Client: What surface does this antibody Fv cover on its target, a glycoside hydrolase from an unclassified Ishigurovirus?
The target sequence, possibly a single domain, is MNPLDFMTNVKIDHHYRVGFSVILENDYECESWRDFLDTFRCEMGSLESSHKVRFNEHTETINDFEIVAPTTNVSNLYMVCSMVDNFLKNQGYMVDWGLDK
The starting design is VH: EVQLQESGPSLVKPSQTLSLTCSVTGDSVANGLKSWIRKFPGNKLEYMGYINPRGFTDYHPSLKSRISITRDTSKNQYYLQLNSVTTEDTATYYCASGFLDVWGAGTTVTVSS VL: DIVLTQSPATLSVTPGDSVSLSCRASQSDYIVVHWYQQKSHESPRLLIKYDSILESGIPSRFSGSGSGTDFTLSINSVETEDFGMYFCQQDFKDPITFGGGTKLEIK

Consultant: It covers a helical stretch from Val74 to Gln91, the following loop, and neighbors including Ser32 and Trp97. Numbering is sequential along each chain. All structures and binding changes here are computed, not measured. Each trial is compared with the best design so far, the reference.

Client: Does heavy-chain F56K damage the interface?

Consultant: No, it likely benefits binding, and it enters the reference. Phe56 in CDR-H2 rests against the target's Met94, whereas lysine forms salt bridges with the target's Glu25 and Glu29. A positive charge seems to suit this acidic patch.

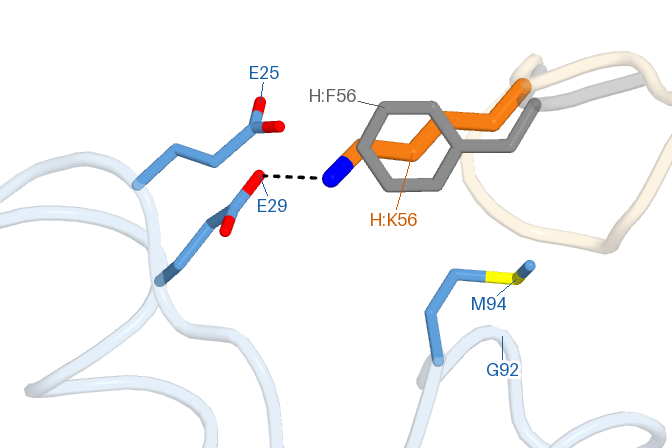
Heavy-chain F56K near Glu25, Glu29 and Met94, with the old side chain gray, the new one orange and target residues blue. Here and below, any dashes link polar atoms that lie close in one sampled model; the text counts only contacts that most of the models share.

Client: Is heavy-chain L33S an upgrade?

Consultant: No, it's a large predicted downgrade. Leu33 in CDR-H1 lies against the target's Lys89, and its backbone hydrogen-bonds to Asn90. Serine adds hydrogen bonds to both, but the pose shifts and heavy-chain Arg54 loses its bond to the target's Tyr93. Polar contacts apparently cannot replace leucine's fit.

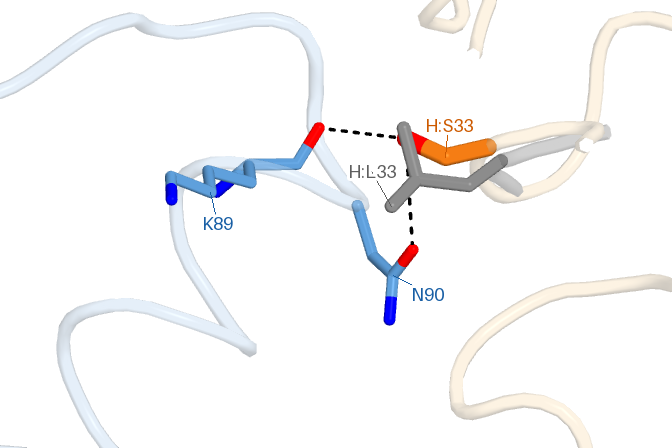
Heavy-chain L33S beside the target's Lys89 and Asn90.

Client: Does the antibody bind better with light-chain D94E?

Consultant: No, predicted binding is about the same, so Asp94 stays. It only grazes the target's Lys89 from CDR-L3. The longer glutamate makes a salt bridge there, perhaps too exposed to water to matter.

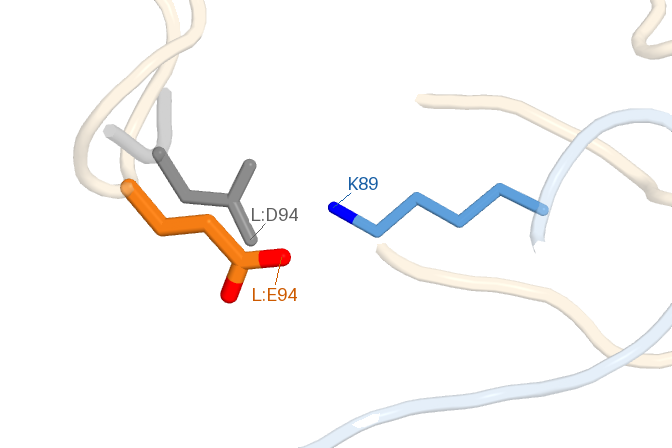
Light-chain D94E beside the target's Lys89.

Client: Could light-chain D91N cost some grip?

Consultant: No, the predicted grip tightens, and the substitution joins the reference. Both side chains hydrogen-bond from CDR-L3 to the target's Asn86. The neutral amide may keep that bond without the cost of burying a charge.

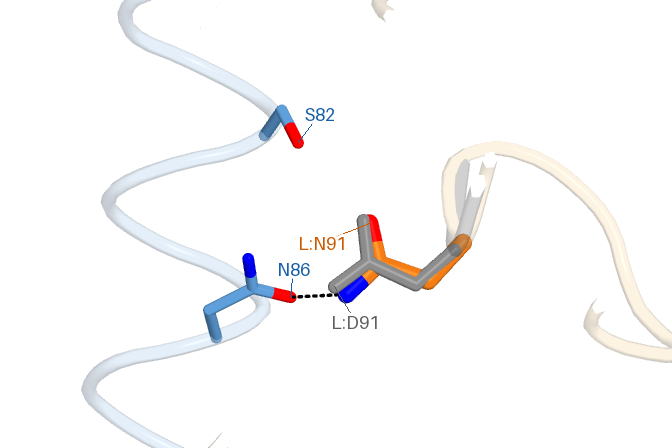
Light-chain D91N with the target's Ser82 and Asn86.

Client: Does heavy-chain P53T + light-chain I53V harm the interface?

Consultant: Yes, binding likely suffers badly. Pro53 in CDR-H2 nestles against the target's Asn90, Gln91 and Gly92, while Ile53 in CDR-L2 skims Met79 and Met83. The variant cannot be placed reliably. Losing proline's rigid ring is a plausible cause, but the two effects cannot be separated.

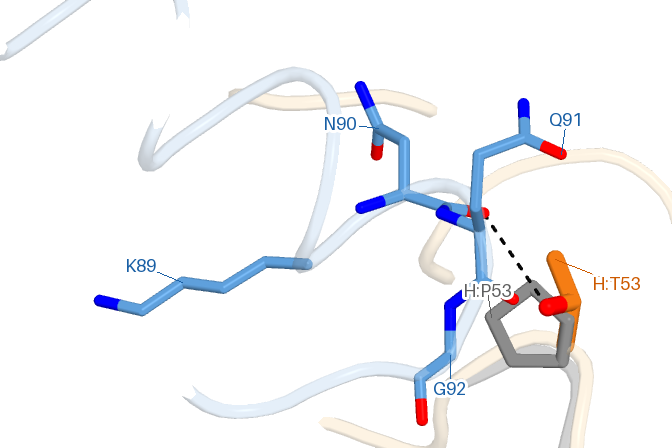
Heavy-chain P53T near the target's Asn90, Gln91 and Gly92.

Client: Does light-chain V32L + Y50I improve on the reference?

Consultant: No, it's predicted to be a major step down. Val32 in CDR-L1 touches the target's Tyr78 and Ser82. Tyr50 in CDR-L2 covers Met79, Ser82 and Met83 and hydrogen-bonds to Asn86. No dependable pose emerges afterward. Isoleucine lacks tyrosine's ring and hydroxyl, and leucine may crowd the helix, so either could be responsible.

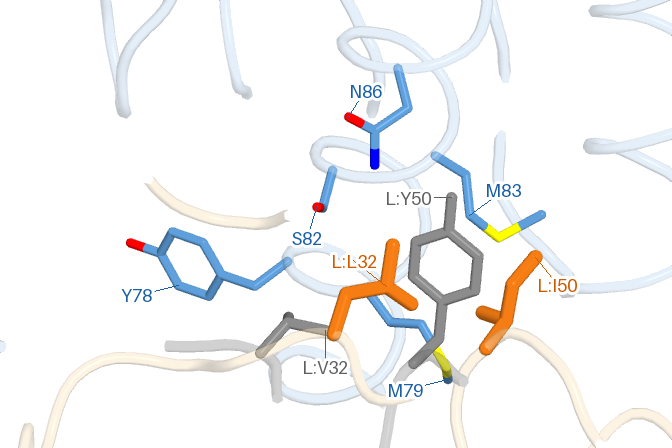
Light-chain V32L + Y50I facing the target's Tyr78, Met79, Ser82, Met83 and Asn86.

Client: Is binding better with light-chain Y30T?

Consultant: No, it's predicted to be worse. Tyr30 in CDR-L1 leans on the target's Val74 and Tyr78. Threonine holds no consistent contact, probably because it is too short.

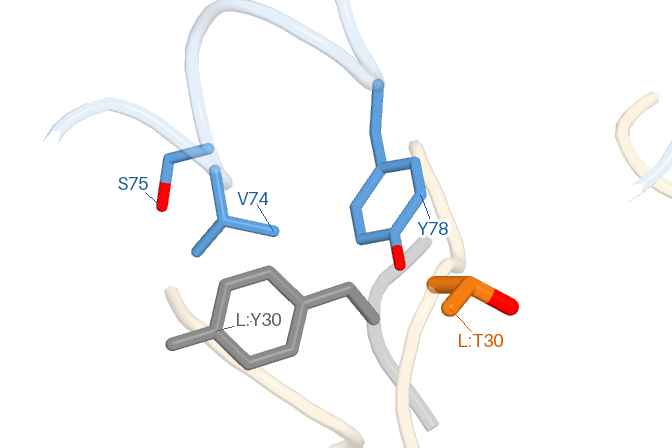
Light-chain Y30T near the target's Val74, Ser75 and Tyr78.

Client: Could light-chain Y30S loosen the grip?

Consultant: Yes, the predicted grip loosens sharply. With serine replacing the ring against the target's Val74 and Tyr78, the whole pose becomes uncertain. Both small replacements suggest this spot needs a broad side chain.

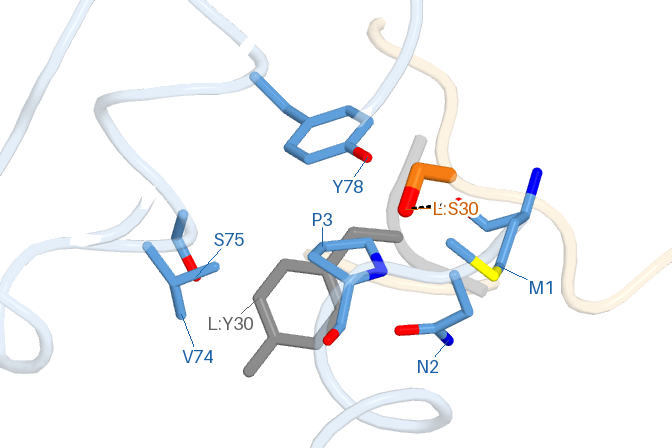
Light-chain Y30S with the target's Val74, Ser75 and Tyr78.

Client: Does heavy-chain Y50K damage the interface?

Consultant: No, binding likely holds, though the reference keeps Tyr50. This CDR-H2 residue brushes the target's Lys89 and Met94, and lysine finds no lasting partner. Hydrogen bonds also disappear from heavy-chain Asn52 to the target's Gly92 and from light-chain Asn91 to Asn86. The contacts don't explain why that costs so little.

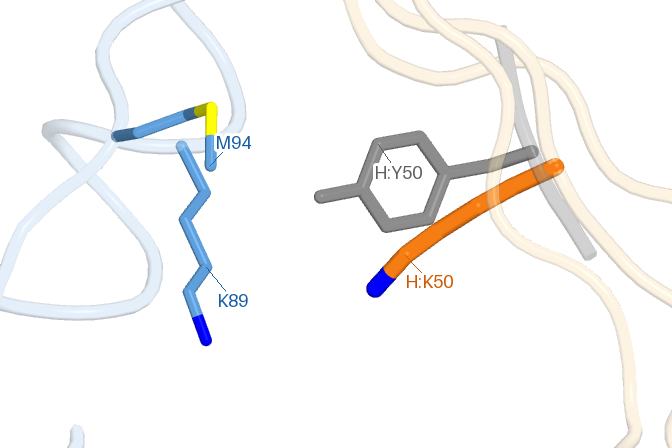
Heavy-chain Y50K near the target's Lys89 and Met94.

Client: Is heavy-chain R54L an upgrade?

Consultant: No, it's a predicted sideways move. Arg54 in CDR-H2 hydrogen-bonds to the target's Ser32 and lies over Gly92. Leucine trades that bond for packing across Tyr28, Gly92 and Tyr93, apparently an even exchange.

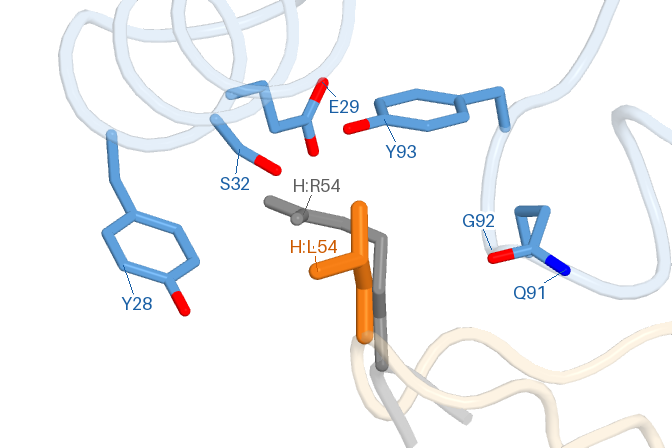
Heavy-chain R54L among the target's Tyr28, Ser32, Gly92 and Tyr93.

Client: Does heavy-chain R54Q give better binding?

Consultant: No, about the same is expected, so arginine stays. Glutamine still covers the target's Gly92 and bonds to its backbone instead of to Ser32. Neither the charge nor the Ser32 bond seems essential.

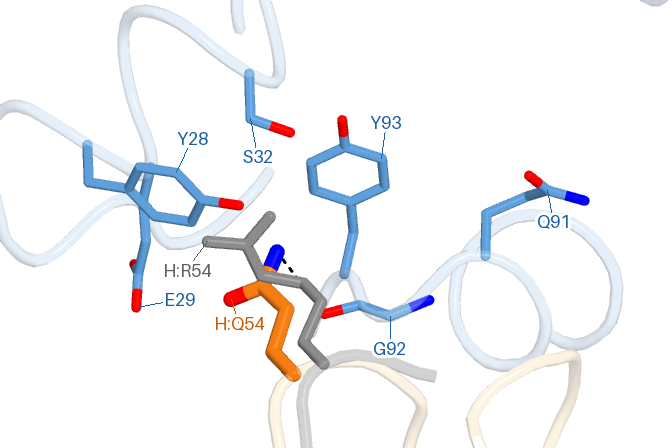
Heavy-chain R54Q near the target's Ser32 and Gly92.

Client: Could light-chain N91E weaken the hold?

Consultant: Yes, the predicted hold weakens. Glutamate keeps asparagine's hydrogen bond to the target's Asn86 and adds one to Ser82, while heavy-chain Lys56 gains contact with Met94. Still, both acids tried here trail asparagine, suggesting that negative charge is unwelcome.

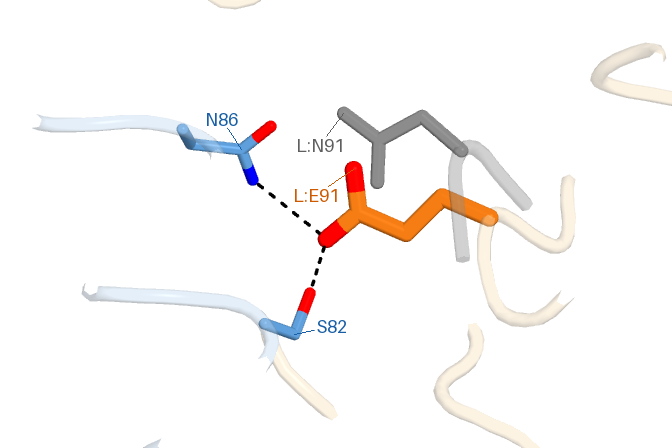
Light-chain N91E with the target's Ser82 and Asn86.

Client: Does heavy-chain P53G + light-chain V32I hurt the interface?

Consultant: Yes, binding likely suffers. Glycine gives up proline's fit against the target's Asn90 to Gly92, keeping only a faint touch on Gly92. Isoleucine adds Met79 to valine's contacts with Tyr78 and Ser82. Heavy-chain Lys56 also reaches the target's Met94, and light-chain Phe92 its Leu99. The lost ring may outweigh these gains, but neither substitution is tested alone.

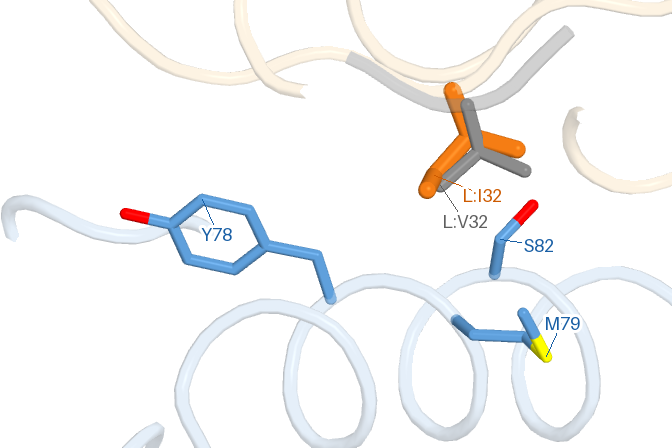
Light-chain V32I beside the target's Tyr78, Met79 and Ser82.

Client: Is light-chain F92Y a step up?

Consultant: No, it's a predicted downgrade. Phe92 in CDR-L3 sits against the target's Tyr78, Ser82 and Trp97, and tyrosine retains only Trp97. Light-chain Tyr30 also loses the target's Val74, and light-chain Val32 loses Tyr78 and Ser82. The added hydroxyl seems to disrupt a snug cluster.

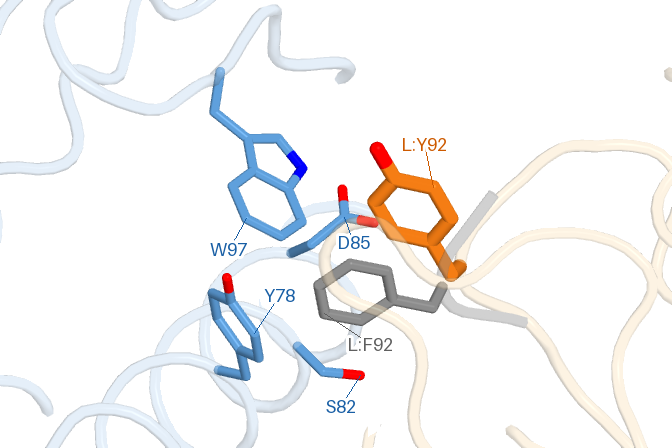
Light-chain F92Y among the target's Tyr78, Ser82, Asp85 and Trp97.

Client: Does the antibody bind better with heavy-chain R54K + F99M?

Consultant: Yes, it's predicted to bind better, and both enter the reference. Lys54 gives up arginine's bond to the target's Ser32, bonds to the Gln91 backbone, and lies along Gly92 and Tyr93. In CDR-H3, Phe99 contacts the target's Asn86 and Lys89, whereas methionine just skims Asn90. A closer fit to the loop or relief from bulk could help, but neither substitution can take sole credit.

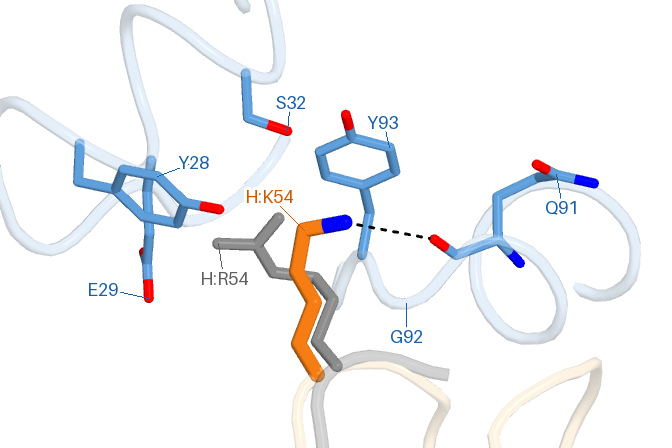
Heavy-chain R54K near the target's Ser32, Gln91, Gly92 and Tyr93.

Client: Could heavy-chain G32N cost some grip?

Consultant: No, the predicted grip stays as before, and Gly32 remains. Asparagine turns a glancing CDR-H1 contact with the target's Asn90 into a fuller one. There seems to be room here, but little to gain.

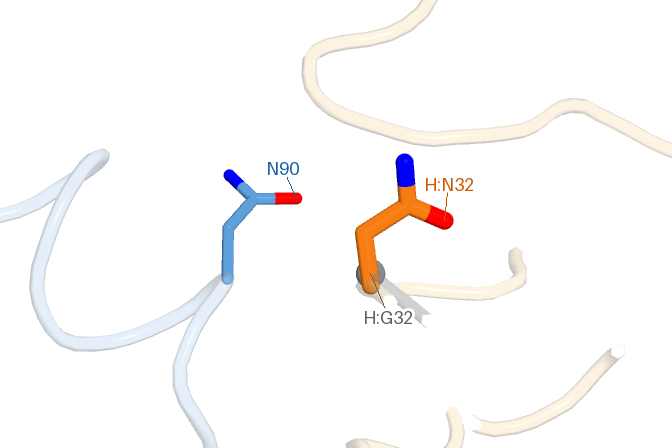
Heavy-chain G32N beside the target's Asn90.

Client: Does heavy-chain L33F damage the interface?

Consultant: Yes, binding likely suffers severely. Phenylalanine keeps leucine's contacts with the target's Lys89 and Asn90, including the backbone hydrogen bond, although light-chain Phe92 loses the target's Ser82. That hardly explains so large a drop. Together with the serine trial, it suggests that leucine's particular size and shape matter.

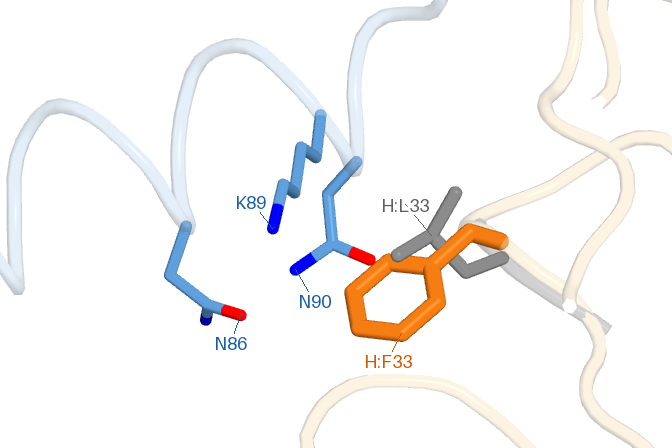
Heavy-chain L33F near the target's Asn86, Lys89 and Asn90.

Client: Is heavy-chain M99Q an upgrade?

Consultant: No, it's a predicted sideways move, so Met99 stays. Glutamine swaps a light touch on the target's Asn90 for packing against Asn86. This position seems to accept a flexible side chain, polar or not.

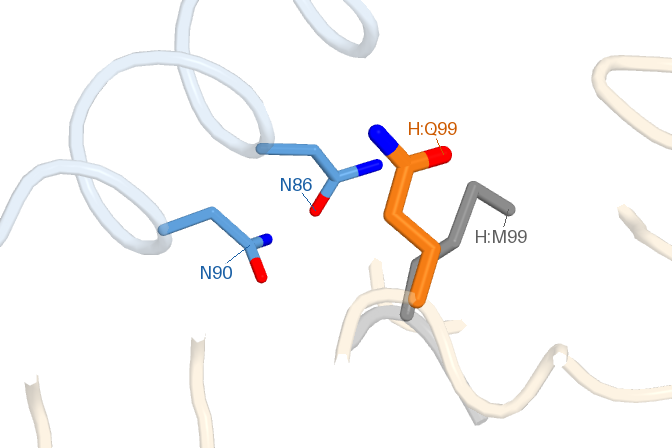
Heavy-chain M99Q with the target's Asn86 and Asn90.

Client: Which design comes out best overall?

Consultant: The one with heavy-chain R54K + F56K + F99M and light-chain D91N. It is predicted to bind far better than the start, with moderate confidence in the modelled interface.
Its sequence is VH: EVQLQESGPSLVKPSQTLSLTCSVTGDSVANGLKSWIRKFPGNKLEYMGYINPKGKTDYHPSLKSRISITRDTSKNQYYLQLNSVTTEDTATYYCASGMLDVWGAGTTVTVSS VL: DIVLTQSPATLSVTPGDSVSLSCRASQSDYIVVHWYQQKSHESPRLLIKYDSILESGIPSRFSGSGSGTDFTLSINSVETEDFGMYFCQQNFKDPITFGGGTKLEIK

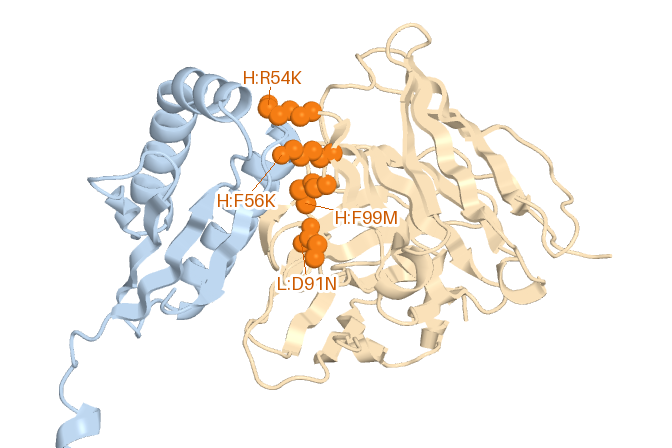
The final complex, with the target pale blue, the binder pale orange and side chains that differ from the start as orange spheres.

Client: So what does this target want from a binder?

Consultant: Along the target's helix and Trp97, the predictions favor light-chain aromatics at Tyr30 and Phe92, with neutral Asn91 bonding to the target's Asn86. They also support keeping light-chain Val32 and Tyr50, though those change only in paired trials.

At the helix end and loop, they favor heavy-chain Leu33 against the target's Lys89 and Asn90, probably Pro53 beside it, and Lys56 facing the target's Glu25 and Glu29. Heavy-chain 54 and 99 are more forgiving, with lysine and methionine the best pairing tried.

They disfavor small residues at light-chain 30, acids at light-chain 91, a hydroxyl on light-chain Phe92, and either serine or phenylalanine at heavy-chain 33. An extra hydrogen bond or salt bridge does not by itself ensure better predicted binding.